Minibinder mutations at the surface of dihydroneopterin aldolase

The target is dihydroneopterin aldolase from a Pelagibacteraceae bacterium.

Target sequence: MKFFIEIEELKVDTIIGVFEEERLKPQTILISIKCQLDIDHNQDLDNIENVTSYSDIKNEIIKFVSASQYKTLEKLITDLKKQLDDKFPIQIEKLEINKIEIAKKYNAKKVSVSI

Starting minibinder sequence: MSLMEKLIAAYSRLLAAVKEKGPTDDYRNVFAEFVTLVREASDAGVPEEEFEELRRLMKEALRIIEEAENQ

Backbone model:
């Protein structure tokens, strides 16, 4: 059976960017993910050890991103997707990273990269 | 303890964690905590003299992490 997990605008602090000010000042970014879980119907779904939860995915995103110091969103999102694909039996339909501070600076609603 | 004292202590823990050659998660978790403290200090505003030390600590932490990740 296939289930969807969707997390919208998860706040994570990280070092992201090439400019010295971005290297030396952490930014809060927003991470959104929509993915499918393909779970064997023979498994006990009420047993939390058999089911990937949205908390597991959330915690992995926070752990990976908060400990990172990427220069580009493109590399960050690429590596994050690989980390999630490797760790969870999920099919990612959308992964998006929104740079809040640059959107504010540009007086724009959103500046983001997605895959 | 002041934010700068917390930052200096967190930096010392980061340096120790990288030197211990323990699990990768250990020093990465310490780095994430250090980054959070830098964010808090920057948001609270620091005196000019502490601003340069904050930048120096952040530069050193980045250098240490990049070296650890490349080994």
């Amino acid at each position: 059976m296939k289930f969807f997990i969707e997390i919208e605008e998860l706040k994570v602090d990280t070092i992201i960017g090439v400019f010295e000010e971005e290297r030396l000042k952490p930014q809060t970014i927003l991470i959104s993910i929509k993915c499918q879980l393909d779970i064997d119907h023979n498994q006990d779904l009420d047993n939390i050890e058999n089911v990937t939860s949205y908390s597991d995915i959330k915690n992995e995103i926070i752990k990976f991103v908060s400990a990172s110091q990427y220069k580009t969103l493109e590399k960050l999102i690429t590596d994050l997707k690989k980390q999630l694909d490797d760790k969870f039996p999920i099919q990612i339909e959308k992964l998006e990273i929104n740079k809040i501070e640059i959107a504010k600076k540009y007086n724009a609603k959103k500046v983001s990269v997605s895959i | 303890m002041s934010l700068m004292e917390k930052l200096i202590a967190a930096y010392s823990r980061l340096l120790a964690a990288v030197k211990e050659k323990g699990p990768t998660d250990d020093y990465r978790n310490v780095f994430a905590e250090f980054v959070t403290l830098v964010r808090e200090a920057s948001d609270a505003g620091v005196p000019e003299e502490e601003f340069e030390e904050l930048r120096r600590l952040m530069k050193e932490a980045l250098r240490i992490i990049e070296e650890a990740e490349n080994q």

Every structure here is predicted, and every outcome is computed from those structures rather than measured.

Step 1. D25N and E66D leave predicted affinity essentially unchanged. The starting design, which is the first parent sequence, has no reliable placement on the target. In the variant, binder Asn25 in helix 2 finds no lasting partner, and Asp66 in helix 3 only grazes target Gln69. Neither mutation is kept.

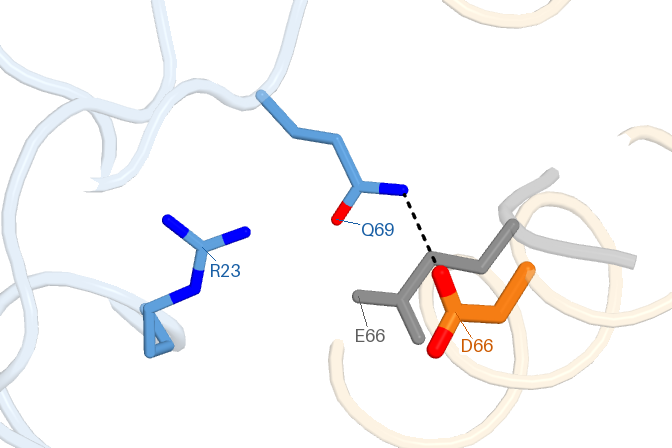
E66D is shown near target Arg23 and Gln69, with the old side chain in gray, the new one in orange and target residues in blue. These views use one predicted model apiece and draw its polar contacts as dashes; a bond that most other predictions lack is treated as absent in the text.

Step 2. With F31R and R55K, the design comes out behind in the prediction. An aromatic ring in helix 2 becomes a flexible cation, while helix 3 trades one positive side chain for another. Neither design docks convincingly, so contacts cannot explain the difference. The parent sequence stays.

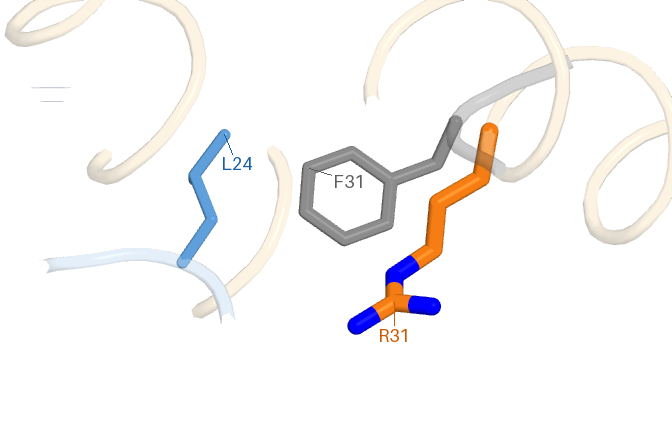
F31R is shown near target Leu24, with the old binder laid onto the new pose.

Step 3. V38F and R39H weaken the modelled interaction. They put rings at adjacent positions in helix 2, adding bulk at 38 and largely removing the charge at 39. The binding geometry remains uncertain, and both are discarded.

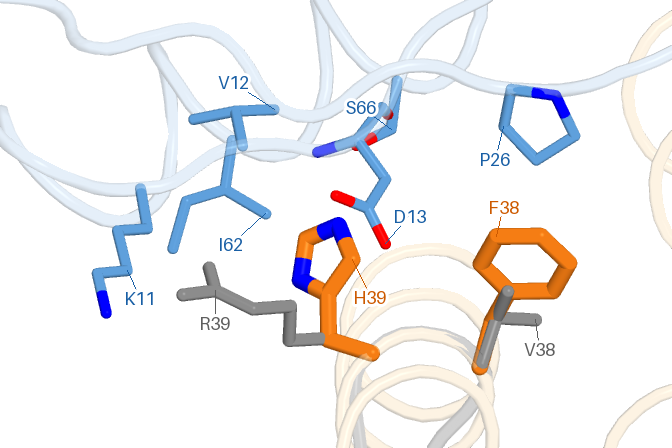
R39H and V38F are shown near target Asp13, Pro26 and Ser66, with the old binder laid onto the new pose.

Step 4. Predicted affinity is lower with F31V, A32S and M58R. Helix 2 loses a ring and gains a hydroxyl, and a hydrophobic residue in helix 3 becomes charged. With no dependable pose before or after, the loss cannot be traced to a contact, and the starting sequence stands.

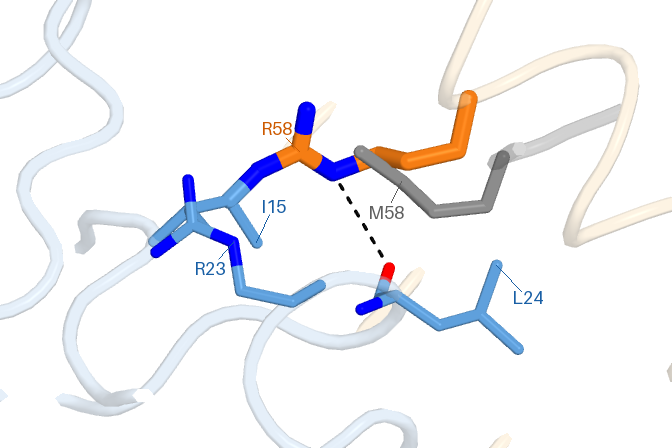
M58R is shown near target Ile15, Arg23 and Leu24.

Step 5. The pair D25Y and F31W comes out behind in the prediction. Both place large aromatic side chains on helix 2, one at the expense of a negative charge. The added surface does not settle the binder on the target, and the pair is dropped.

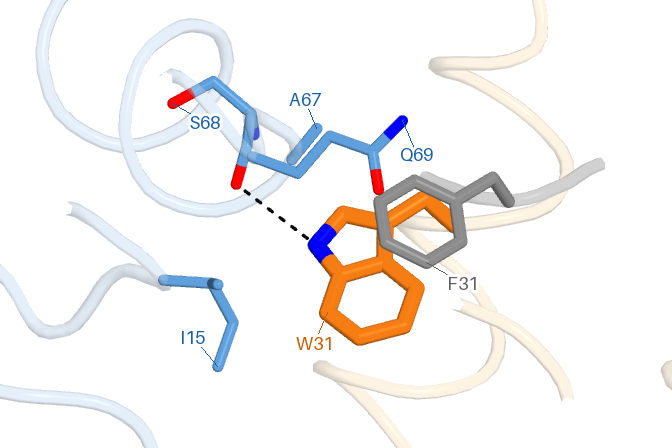
F31W is shown near target Ile15, Ala67, Ser68 and Gln69, with the old binder laid onto the new pose.

Step 6. R39K and I65V make the modelled interaction much stronger, and a defined pose appears. Binder Lys39 lies against target Asp13 and Gln27, both in strands, and the loop residue Pro26. Val65 in helix 3 makes no persistent contact. Lysine keeps arginine's charge on a slimmer side chain, which may fit better beside the proline ring and the acidic aspartate. This suggests a role for Lys39, although the mutations are not tested separately. The variant becomes the parent sequence.

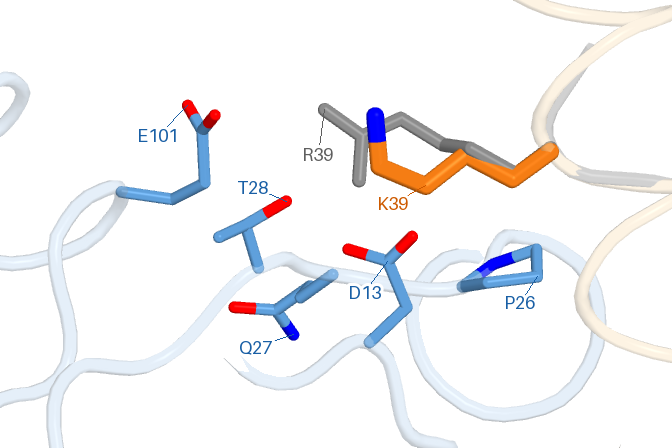
R39K is shown with target Asp13, Pro26, Gln27, Thr28 and Glu101.

Step 7. Predicted affinity is far lower after K39N, R55Y and M58L. In the parent sequence, Lys39 rests on the target's Asp13, Pro26 and Gln27, Arg55 forms a salt bridge with target Glu20, and Met58 covers target Ile15 and Leu24. The variant has no reliable pose. Asparagine lacks lysine's reach and charge, tyrosine cannot form the ion pair, and leucine is branched where methionine is pliable. Any of these could contribute, and none is kept.

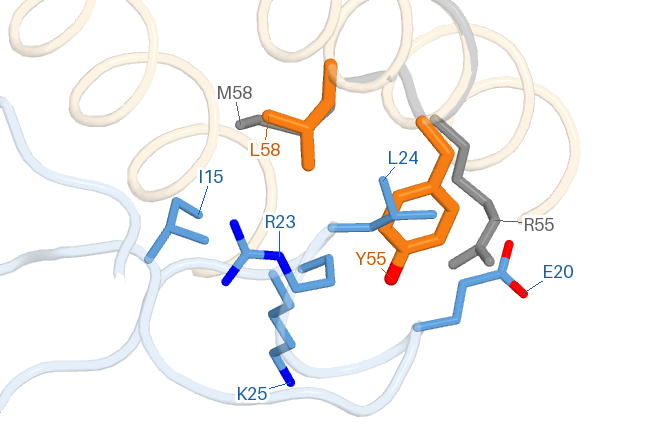
R55Y and M58L are shown near target Ile15, Glu20 and Leu24, with the variant laid onto the earlier design's pose.

Step 8. V38M and K39L put the design far behind in the prediction. Binder Val38 and Lys39 both meet target Pro26 in the parent sequence, but their replacements yield no trustworthy placement. Methionine may be too long beside the proline, and leucine offers nothing polar to target Asp13 or Gln27. Both are rejected.

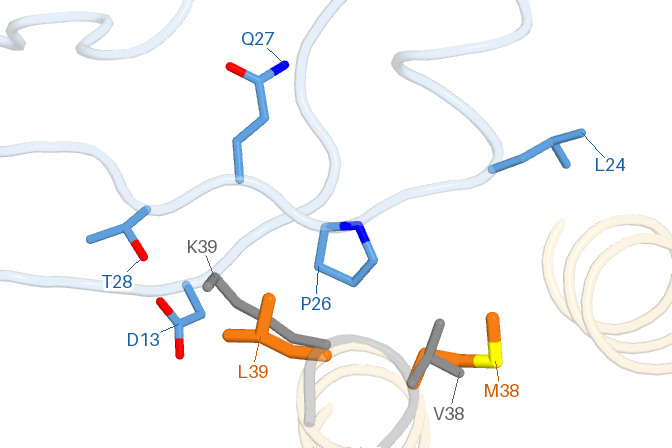
K39L and V38M are shown near target Asp13, Leu24, Pro26, Gln27 and Thr28.

Step 9. The modelled interaction gets much weaker with F31L and R55K. Before the change, binder Phe31 sits against Ala67 on a target helix and Arg55 pairs with target Glu20; afterwards the pose is uncertain. Although both substitutions are chemically conservative, leucine lacks the broad ring face that can cover a small alanine, and lysine presents its charge differently. Their effects cannot be separated, and the parent sequence is retained.

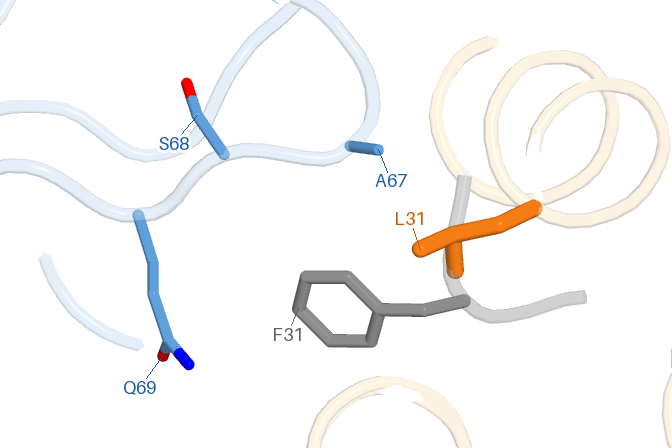
F31L is shown near target Ala67, Ser68 and Gln69.

Step 10. R55N and L62S, both in helix 3, come out ahead in the prediction. Position 55 gives up its salt bridge to target Glu20, and the asparagine rests on target Leu24 instead. Where Leu62 leaned on target Arg23 and Gln69, Ser62 hydrogen bonds to Gln69, with backbone participation. Binder Ser42 also gains contact with target Lys25. A small hydroxyl plausibly suits this polar loop residue better than a hydrocarbon does, and the Arg55 salt bridge is dispensable in this combination. Both mutations carry forward.

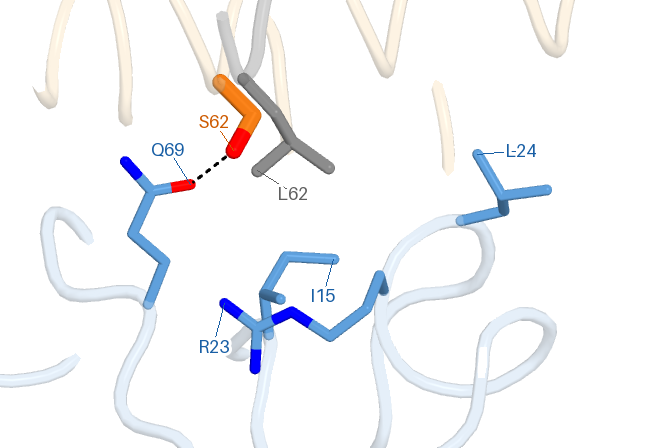
L62S is shown with target Ile15, Arg23, Leu24 and Gln69.

Step 11. Predicted affinity is higher with D26E and V30A. Neither of these helix 2 positions holds a steady contact with the target, before or after, so contacts do not explain the gain. Glutamate and alanine generally favor helices more than aspartate and valine do, which might steady the binder. Both join the parent sequence.

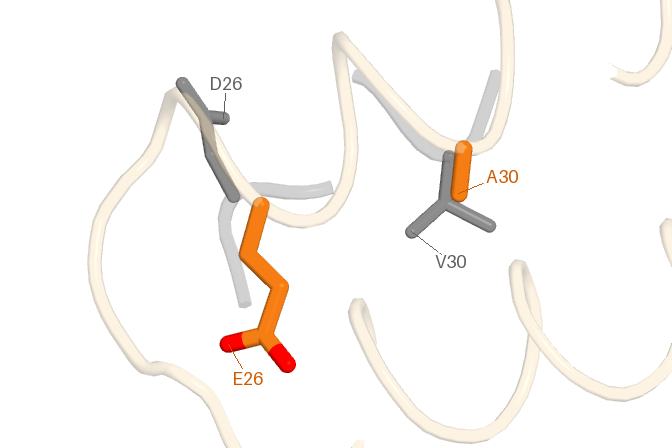
D26E and V30A are shown, with no target residue near enough to be drawn.

Step 12. I8V and R13E leave the design about level in the prediction. One trims a hydrophobic side chain and the other reverses a charge, but both lie in binder helix 1 and neither engages the target in either form. The parent sequence is unchanged.

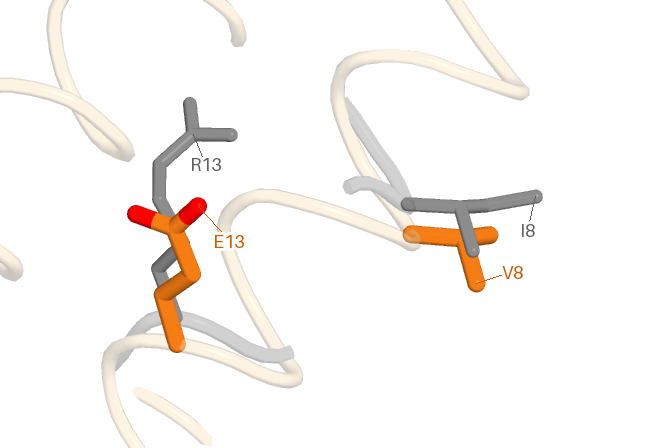
I8V and R13E are shown, with no target residue within drawing range.

Step 13. N29R, K39A and S62A greatly weaken the modelled interaction, and the defined pose is lost. Alanine strips away the Lys39 side chain that spanned target Asp13, Pro26 and Gln27, as well as the Ser62 hydroxyl available to target Gln69. Binder Asn29 only brushed target Lys63, and arginine there could bring like charges together. The two truncations are plausible causes, though neither is isolated. All three are discarded.

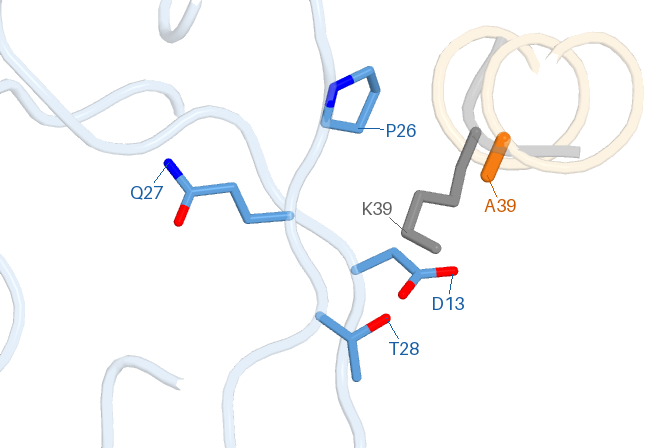
K39A is shown near target Asp13, Pro26, Gln27 and Thr28, with the variant laid onto the earlier design's pose.

Step 14. With A9E, Y11F and F51L, the design comes out ahead in the prediction. Helix 1 gains a charge and loses a hydroxyl, while helix 3 exchanges a ring for an aliphatic side chain. None of these residues, old or new, stays in contact with the target, so any benefit is presumably indirect, perhaps through the binder's own packing. This variant is the new parent sequence.

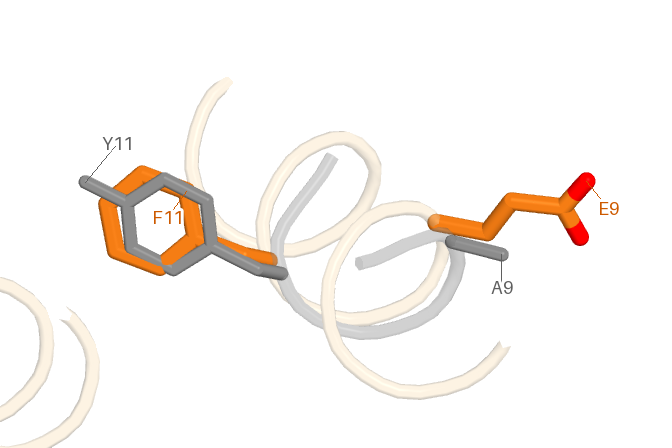
A9E and Y11F are shown, with no target residue close enough to appear.

Step 15. A32I and V65G give a far lower predicted affinity. Binder Ala32 had nestled against Ser66 and Ala67 on a target helix, while Val65 just reached target Gln69; the variant no longer docks reliably. Branched isoleucine may not fit where a methyl group sufficed, and glycine may loosen helix 3. Neither is kept.

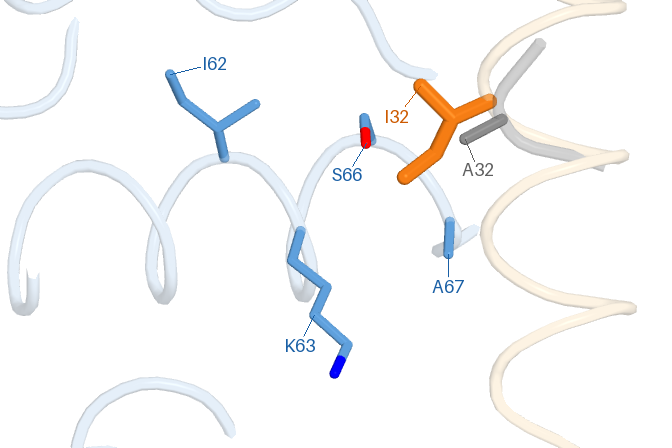
A32I is shown near target Ile62, Lys63, Ser66 and Ala67, with the variant laid onto the earlier design's pose.

Step 16. The modelled interaction gets much weaker with V35M and K39R. In the parent sequence, Val35 and Lys39 sit a helical turn apart and share target Pro26, with the lysine also reaching Asp13, Gln27 and Thr28. Enlarging both may crowd this patch, and no dependable pose remains even though the charge is preserved. The pair is set aside.

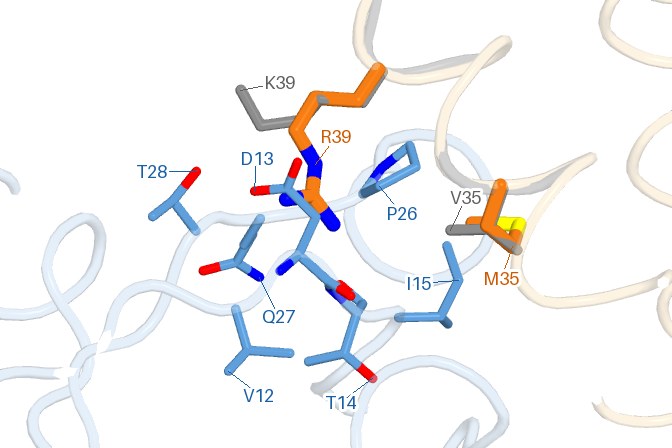
K39R and V35M are shown near target Asp13, Pro26, Gln27 and Thr28, with the variant laid onto the earlier design's pose.

Step 17. F31L and K39R leave the design far behind in the prediction. Leu31 keeps the phenylalanine's contact with target Ala67 but loses Gln69. Arg39 still lies on target Asp13, Pro26 and Gln27, and now forms a salt bridge with Asp13 and a hydrogen bond to Thr28. The pose shifts, however: binder Ala32 leaves target Ser66 and Ala67, and binder Arg28 moves from Ala67 onto Lys63, pairing with Glu60 but approaching the like-charged Lys87. The new polar bonds apparently fail to repay the lost packing, and neither mutation is adopted.

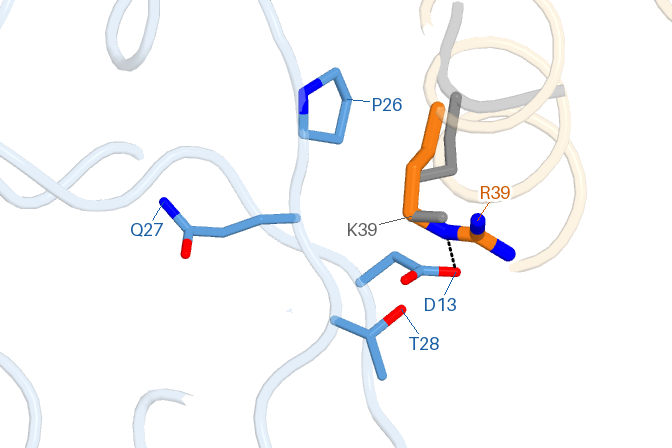
K39R is shown with target Asp13, Pro26, Gln27 and Thr28.

The best design overall comes from step 14 and carries A9E, Y11F, D26E, V30A, R39K, F51L, R55N, L62S and I65V. It is far ahead of the start in the prediction, with a confidently modelled interface.

Final sequence: MSLMEKLIEAFSRLLAAVKEKGPTDEYRNAFAEFVTLVKEASDAGVPEEELEELNRLMKEASRIVEEAENQ

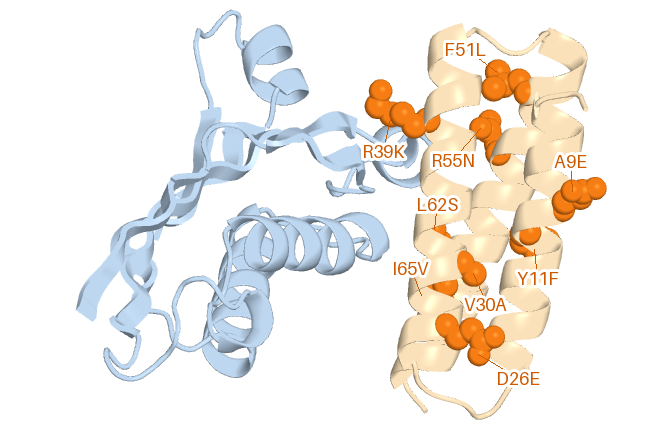
The final complex is shown with the target in pale blue, the binder in pale orange and side chains that differ from the start as orange spheres.

Against this target, the predictions favor an interface carried by binder helices 2 and 3. On helix 2, they favor lysine at 39 across target Asp13, Pro26, Gln27 and Thr28, with compact valines at 35 and 38 against Pro26 and a small Ser42 beside Lys25. An aromatic Phe31 covers target Ala67 and Gln69, and a small Ala32 fits against Ser66 and Ala67. Binder Arg28 also rests on Ala67, while the acidic Asp25 pairs with target Lys63.

On helix 3, the favored arrangement places flexible, hydrophobic Met58 on target Ile15 and Leu24, neutral Asn55 on Leu24, and a hydrogen-bonding Ser62 at Gln69. Binder Lys59 supplies a positive partner for target Glu20 and also lies against Leu24.

The predictions argue against replacing Lys39, even with arginine, against exchanging Phe31 for leucine, and against adding bulk at 32, 35 or 38. Each of these was tried alongside other mutations, so the individual preferences remain inferences. Close fit appears to count for more than an extra salt bridge, and positions that make no target contact can still raise predicted affinity.